# Designing a helical minibinder for lumazine synthase

## The starting design

The target is 6,7-dimethyl-8-ribityllumazine synthase, an enzyme of riboflavin biosynthesis, from Candidatus Pelagibacter sp. HIMB1321. The binder is a 73-residue miniprotein. Every structure and every change in binding described here is computed, and none has been measured in the lab.

Target sequence: MKKILFVVANYYKDVSKGLIQSAKKKFSKNYILEIKEVPGVFEIPVLISKHIKRYDGFLALGCVIKGQTPHFDFISQATTNAIMDLSVSSKKPIGNGVITCLNMKQARARRKKGAEAADAVISVLSY

Starting binder sequence: MSEEEKEKRRKEILKEIQQNLDIIEQDIKDIRESFEEYKKAGNEEDIITIIELLEFESDVITNTIENLKELMQ

Predicted starting complex, target first:
């Protein structure tokens, strides 16, 4: 059975719950899903790195909101770059379910991004 | 399933239902707000937001119904 780790930034808890819900629905019971929470998206890449050998794939789930999340531009780019580097170097899929948006209403409207991240992981693992 | 496993599962179902009810409540507020903004300005982005929220709500409602049915087992 494939093991998937959800690394979830819980800074915006209502958005994070929706991201988890949408992602979970994509995985059949042939997968083992585990969830670990971090305070913010900045902490996601290091937690994935610490667990890279123990799982077959990962989801990065979180939300950054312009003007509310400290260091929005820096965190958004740094997180995306780190996730890409980890995925390529480990040859393991890391689905990007980090919402970047202007306000909480947009963030809540885009919680399907968790399902999209899950689909990406499932697709790569099928090869 | 043991009685302990059944009670643990029951508590998890109740927690998930509560969380889903909170999600539904907030999403309805967002939908109403976006609808009022659309009536004022006619921006299609507000309609897209409503559609996206309703699509997510459909999934939440379906999951809540499934959880409620499981409690009856």
């Amino acid at each position: 059975m494939k093991k998937i780790l959800f690394v979830v930034a819980n800074y915006y808890k209502d958005v994070s719950k929706g991201l988890i819900q949408s992602a979970k629905k994509k995985f059949s019971k042939n997968y083992i899903l585990e969830i670990k929470e971090v305070p913010g998206v900045f902490e996601i890449p290091v937690l994935i790195s610490k667990h890279i050998k123990r799982y077959d794939g990962f989801l990065a789930l979180g939300c950054v909101i312009k003007g509310q999340t400290p260091h929005f531009d820096f965190i958004s780019q740094a997180t995306t770059n780190a996730i890409m580097d980890l995925s390529v170097s480990s040859k393991k899929p890391i689905g990007n379910g980090v919402i970047t948006c202007l306000n909480m209403k947009q963030a809540r409207a885009r919680r399907k991004k968790g399902a999209e991240a899950a689909d990406a992981v499932i697709s790569v693992l099928s090869y | 399933m043991s009685e302990e496993e059944k009670e643990k599962r029951r508590k998890e179902i109740l927690k998930e239902i509560q969380q889903n009810l909170d999600i539904i409540e907030q999403d309805i507020k967002d939908i109403r707000e976006s609808f009022e903004e659309y009536k004022k300005a006619g921006n299609e982005e507000d309609i897209i937001t409503i559609i996206e929220l309703l699509e997510f709500e459909s999934d939440v409602i379906t999951n809540t119904i499934e959880n409620l049915k499981e409690l009856m087992q």

The binder lays two helices against a helical target surface rich in lysine and arginine. On binder helix 1, N20 hydrogen-bonds to target Q21, and D27 forms a salt bridge with target R111. Binder Q26 rests against target R108, while D30 pairs with that arginine and lies along target K105, which also hydrogen-bonds to binder S34.

On binder helix 2, T49 meets target K105, E52 sits against target A109, and L53 covers target R108 and A109. Binder F56 lies over target G18 and R111. Binder E55 and D59 form salt bridges with target K112 and K25, respectively.

Each variant is made from the working design, meaning the best one so far, and is compared with it.

## Polar side chains along both helices

The first variant combines N20H and D27A. Binder N20 hydrogen-bonds to target Q21, and D27 pairs with target R111. My guess from the prediction is that these swaps weaken binding. The variant has no reliable placement on the target, so its contacts cannot be read. Alanine cannot form a salt bridge and histidine has a different shape from asparagine, so either swap could be responsible.

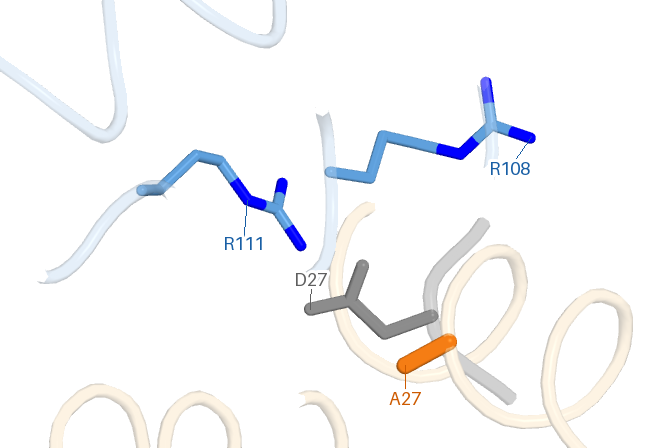
Binder D27A beside target R108 and R111, with the old side chain in gray, the new one in orange and target residues in blue. Here and below, any dashes link polar atoms that lie close in one sampled model; the text follows the consensus of the predictions, so the two can differ.

The next variant carries E52Q and T62E. Binder E52 rests against target A109, while T62 has no consistent contact with the target. Built from the starting design, this variant is predicted to be the stronger binder, and it becomes the working design.

Q52 stays against A109, and E62 forms a salt bridge with target K25. Binder D59 now lies along K25 and pairs with target K112, taking over from E55, and binder F56 also reaches K112. The longer, acidic side chain at 62 plausibly suits the nearby lysine, though the two swaps are not separated here.

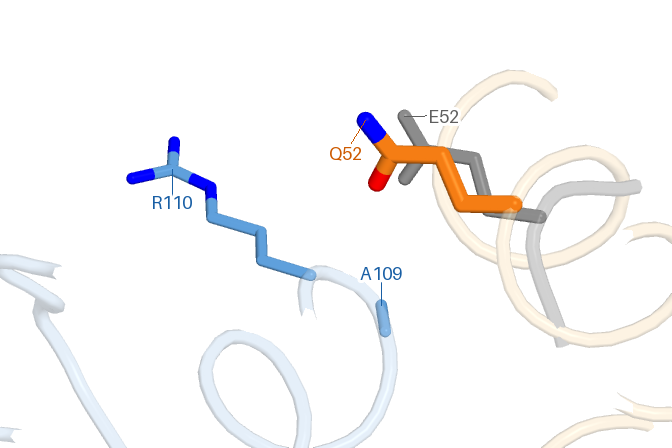
Binder E52Q beside target A109 and R110.

D27Q comes with E33M. Binder D27 pairs with target R111, and E33 only grazes target K105. If I had to sum up the predicted result briefly, it would be much worse. No dependable pose emerges. Both swaps remove a negative charge facing a basic residue. Alanine and glutamine at 27 each appear in a losing variant, which suggests the charge matters, although neither is tested alone.

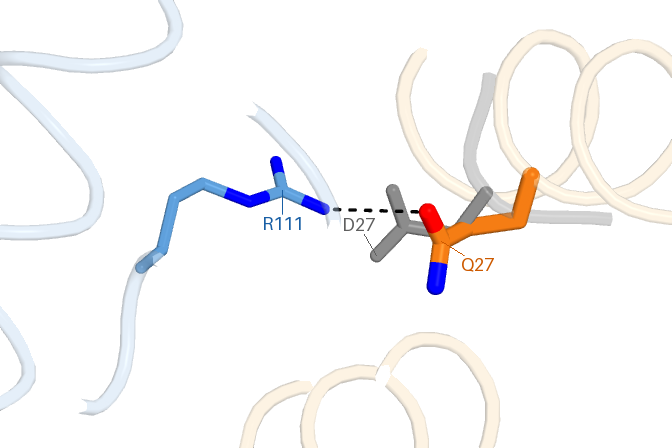
Binder D27Q beside target R111.

In the N20R and T49E variant, the binder gives up the asparagine bonded to target Q21 and a threonine that now just brushes target K105 and A109. My reading of the prediction is that binding weakens greatly. The position of the binder becomes uncertain. Arginine adds length and positive charge near a basic surface, and its loss would fit a need for a small amide at 20, but E49 may contribute too.

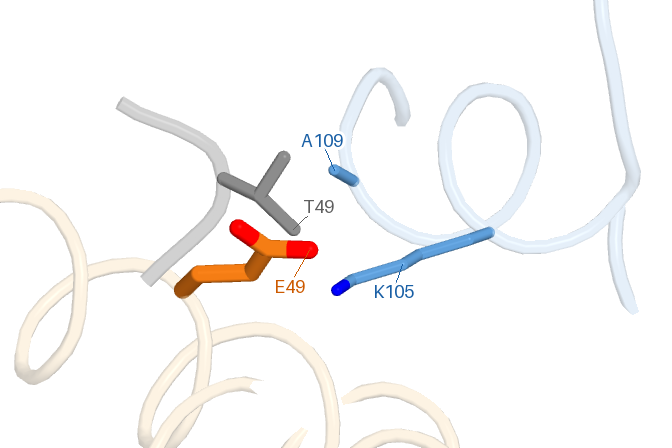
Binder T49E beside target K105 and A109.

## Around target K105, R108 and A109

Q52M and L53W change neighboring binder residues that both lie against target A109. Compared with the working design, this is predicted to be a far weaker binder. It does not settle into a trustworthy pose. Tryptophan may be too large for the space leucine fills, and methionine removes a polar group at 52, but their effects cannot be told apart.

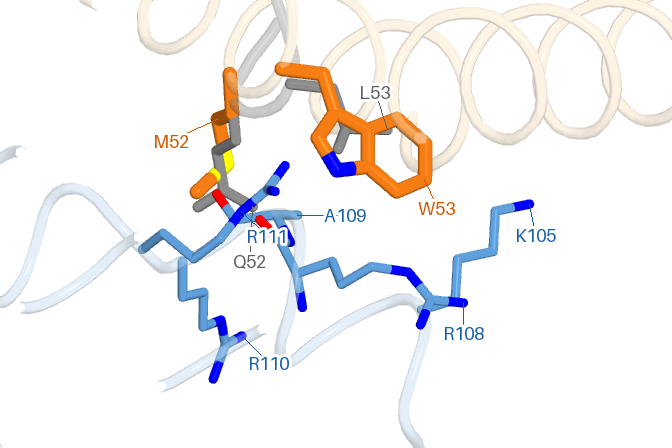
Binder L53W and Q52M beside target K105, R108, A109, R110 and R111.

Q26D and S34Y return to helix 1, where binder Q26 leans on target R108 and S34 hydrogen-bonds to target K105. In short, the predicted outcome is much worse. The model cannot place the binder with confidence. Aspartate has a suitable charge for R108 but less reach than glutamine, and tyrosine puts a large ring where a small hydroxyl side chain sat. Either could disturb the fit.

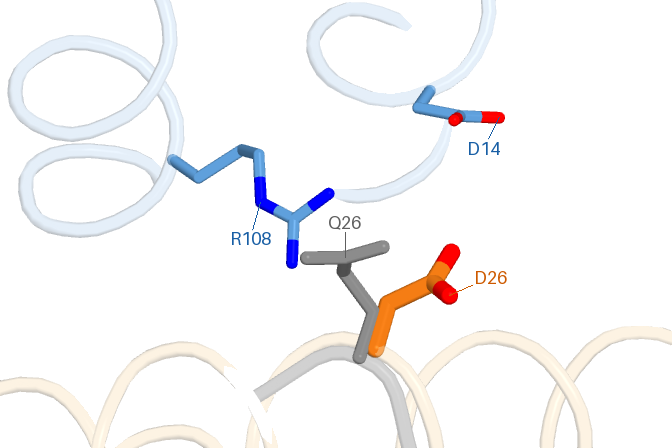
Binder Q26D beside target D14 and R108.

L53K is a single swap of the binder leucine that covers target A109. Going by the prediction, I expect it to weaken binding sharply. There is no reliable complex to inspect, but the loss belongs to this position. Lysine probably brings an unwelcome positive charge to a nonpolar contact surrounded by basic residues. Together with the tryptophan variant, it suggests that 53 needs a hydrophobic side chain of moderate size.

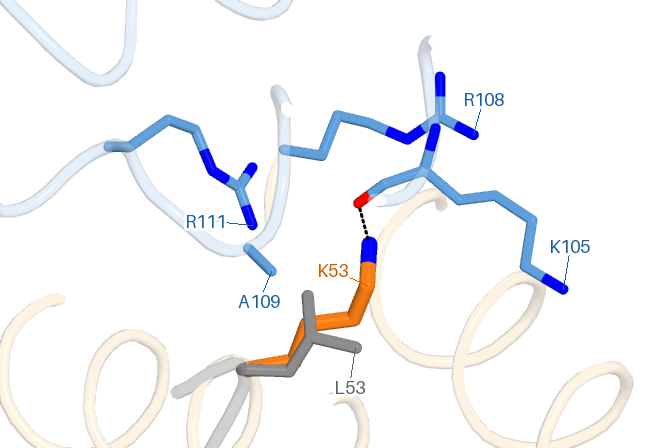
Binder L53K beside target K105, R108, A109 and R111.

S34D, also made alone, replaces the binder serine that hydrogen-bonds to target K105. Set against the working design, it is the weaker binder in the prediction. D34 lies against K105 and forms a salt bridge with it, so the contacts do not explain the loss. Aspartate may compete with binder D30 and E33, already near that lysine. With tyrosine also part of a losing variant, small and neutral looks safest at 34.

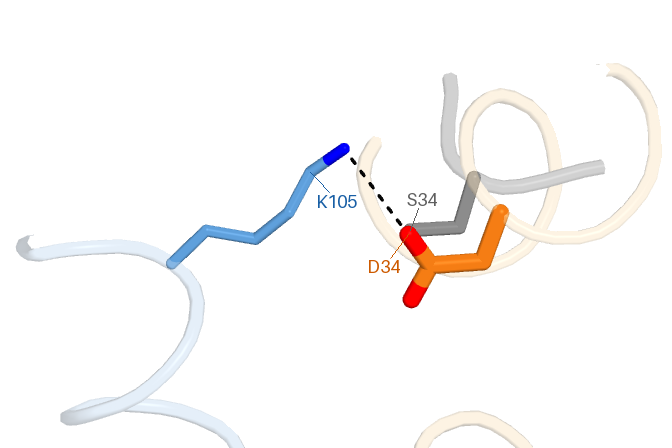
Binder S34D beside target K105.

The following variant joins Q52R to E55N. Binder Q52 sits against target A109, and E55 now makes only a light contact with target K112. My short verdict on the predicted binding is much worse. No convincing pose is found. Both swaps make the binder more positive opposite a basic stretch of the target, a plausible but unconfirmed cause.

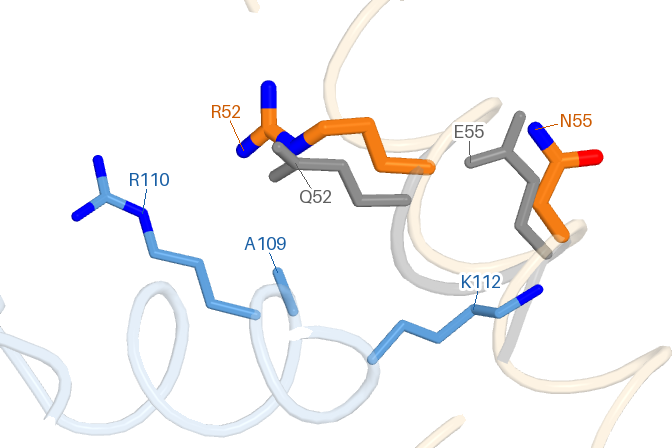
Binder Q52R and E55N, with the variant laid onto the earlier design's pose, beside target A109, R110 and K112.

## The margins of helix 2

E57S and T64I alter binder residues that have no lasting contact with the target. My guess, following the prediction, is that the pair strengthens binding, and both swaps enter the working design. Neither S57 nor I64 gains a steady target contact, so the interface offers no explanation. They may influence how the binder's own helices fit together.

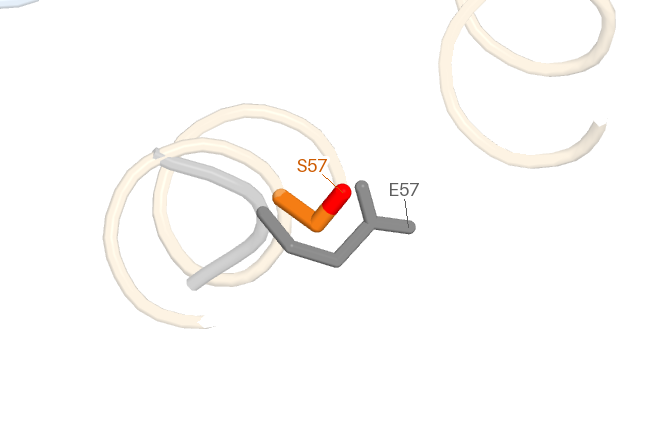
Binder E57S, with no target residue close enough to be drawn.

I47L comes with Q52E, which restores the starting residue at 52. Binder I47 makes no regular target contact, and Q52 rests against target A109. Made from the updated working design, this variant is predicted to bind more weakly. L47 stays clear of the interface and E52 still meets A109, so the contacts leave the loss unexplained. Glutamine belongs to the better design in both comparisons with glutamate, but a second swap is present each time.

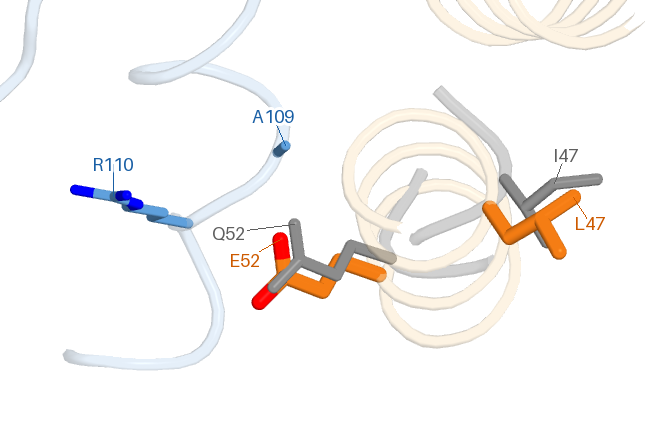
Binder Q52E and I47L, with target A109 and R110.

## The surface from target D14 to K25

I23H and Q26H both lie on helix 1. Binder I23 lightly touches target Q21 and R111, and Q26 leans on target R108. Summed up, the prediction is much worse. H23 only skims target D14, K17, Q21 and R111, while H26 leaves R108 for a faint contact with D14. Binder L53 also loses R108. The likely cost is giving up close contacts around that arginine in exchange for loose ones.

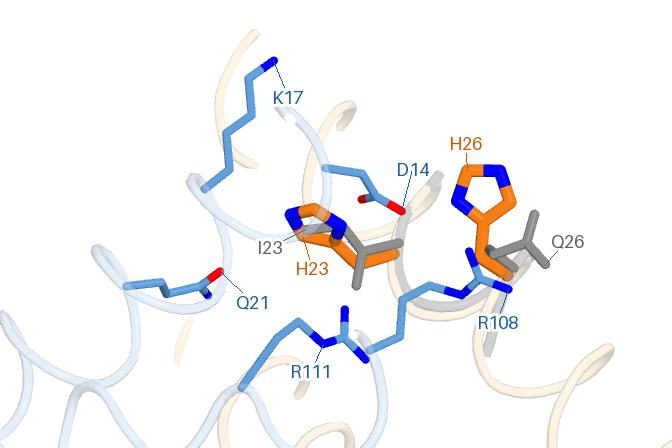
Binder I23H and Q26H beside target D14, K17, Q21, R108 and R111.

E37Y is paired with F56L. Binder E37 has no stable target contact, whereas F56 lies across target G18, R111 and K112. I take the prediction to mean that binding weakens greatly. The binder's placement is no longer dependable. Glycine has no side chain and leaves room that a flat ring can cover, so leucine may leave a gap at G18. An effect of Y37 cannot be excluded.

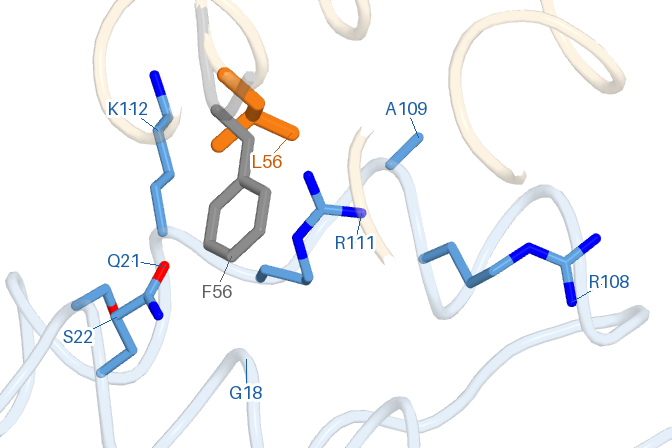
Binder F56L beside target G18, Q21, S22, R108, A109, R111 and K112.

I23W changes only the binder isoleucine that grazes target Q21 and R111. Toward the target, this variant is predicted to be the far stronger binder, and it becomes the working design.

W23 spreads over target D14, K17, G18 and Q21 and hydrogen-bonds to D14. The gain comes even though binder N63 loses a hydrogen bond to target K25. The broad indole ring probably fills space that isoleucine leaves open, while its NH can donate to the aspartate. Histidine offers an NH too, but its smaller ring makes only glancing contacts here.

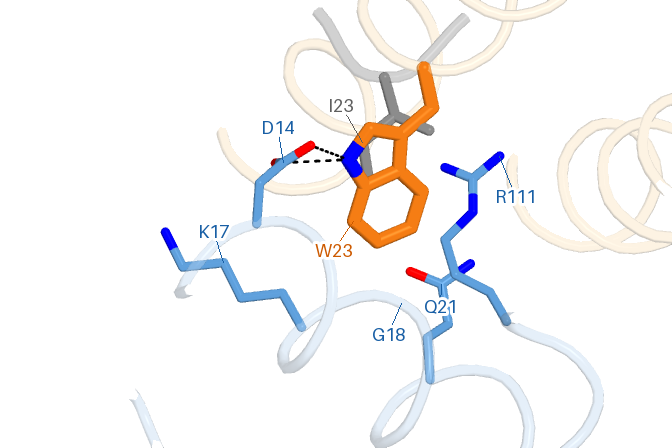
Binder I23W beside target D14, K17, G18, Q21 and R111.

F56R and N63E replace the binder ring over target G18, R111 and K112 and an asparagine that brushes target Q21. If I had to sum up this prediction, it would be much worse. The model finds no secure pose. Arginine at 56 would put a positive charge beside R111 and K112. Like leucine, it also lacks the aromatic ring, which may be the common cause, although both come with another swap.

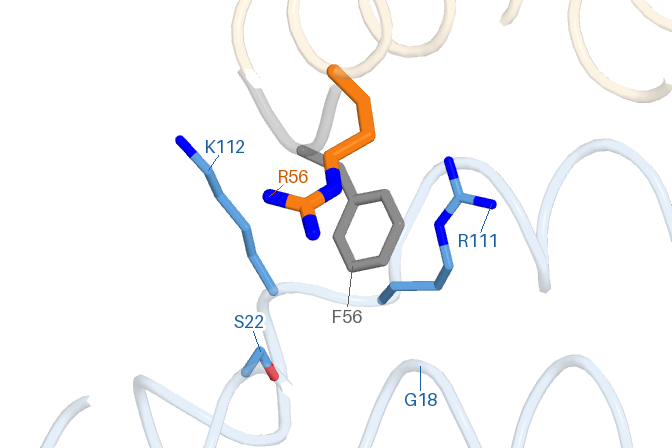
Binder F56R beside target G18, S22, R111 and K112.

W23M and N63D change the binder tryptophan spanning target D14, K17, G18 and Q21, along with the asparagine at the edge of Q21. My guess from the modelling is that they weaken binding. M23 keeps only K17 and loses the hydrogen bond to D14, while D63 gains a salt bridge with target K25. That new pairing apparently cannot make up for the lost ring, in keeping with the effect of I23W alone.

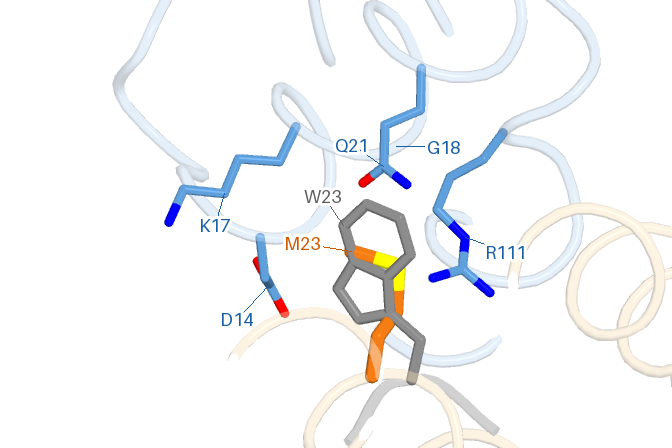
Binder W23M beside target D14, K17, G18, Q21 and R111.

D59N is combined with V60F. Binder D59 lies along target K25 and pairs with target K112, and V60 just reaches target Q21. Relative to the working design, this is predicted to be a far weaker binder.

N59 loses the salt bridge and only brushes K25. F60 presses against target Q21 and R111, and binder F56 picks up target S22. However, binder W23 loses both its bond to target D14 and its contact with G18, and binder E62 no longer pairs with K25. The added bulk may displace these side chains, with the missing charge at 59 compounding the loss.

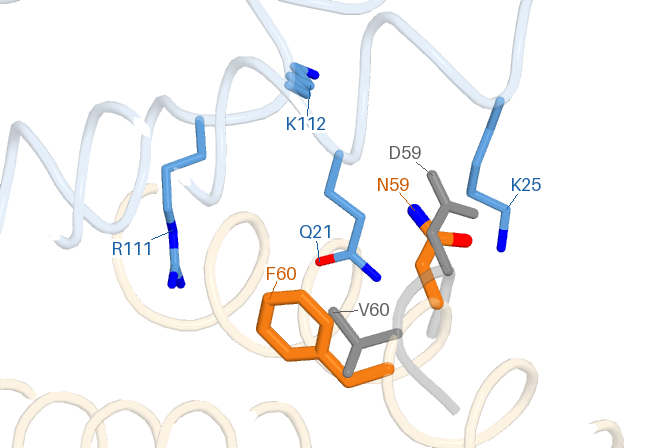
Binder D59N and V60F beside target Q21, K25, R111 and K112.

## What this target wants

The best design overall carries I23W, E52Q, E57S, T62E and T64I. It is predicted to bind far better than the start, with a confidently modelled interface.

Final binder sequence: MSEEEKEKRRKEILKEIQQNLDWIEQDIKDIRESFEEYKKAGNEEDIITIIQLLEFSSDVIENIIENLKELMQ

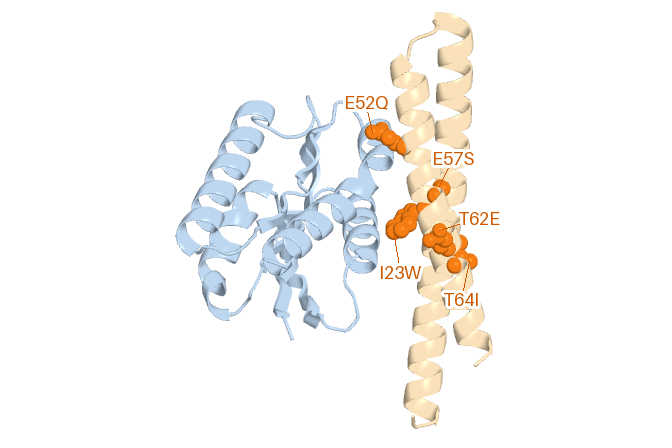
The whole final complex, with the target in pale blue, the binder in pale orange and side chains that differ from the start as orange spheres.

The predictions favor aromatic rings over target G18. Binder W23 has the clearest support, covering the surface from target D14 to Q21 and hydrogen-bonding to D14. Binder F56 covers G18, R111 and K112, with evidence from paired swaps only. Beside it, binder L53 supplies a medium-sized hydrophobic side chain against target R108 and A109.

Around these residues, the favored design matches acids to the target's basic side chains: binder D27 to target R111, D30 to R108, E33 to K105, D59 to K112 and E62 to K25. It keeps neutral polar groups at binder N20, Q26, S34 and Q52, facing target Q21, R108, K105 and A109, respectively. Binder S57 and I64 are worth retaining as a pair, although their role is unexplained.

The predictions argue against positive charge at binder 53 and, less directly, at 20, 52 and 56. They also caution against neutralizing 27 or 59 and against large rings at 34, 53 or 60, all seen in paired swaps. An extra salt bridge does not guarantee a predicted gain, as S34D shows, so a new contact is best judged by whether the rest of the interface holds and the whole design improves.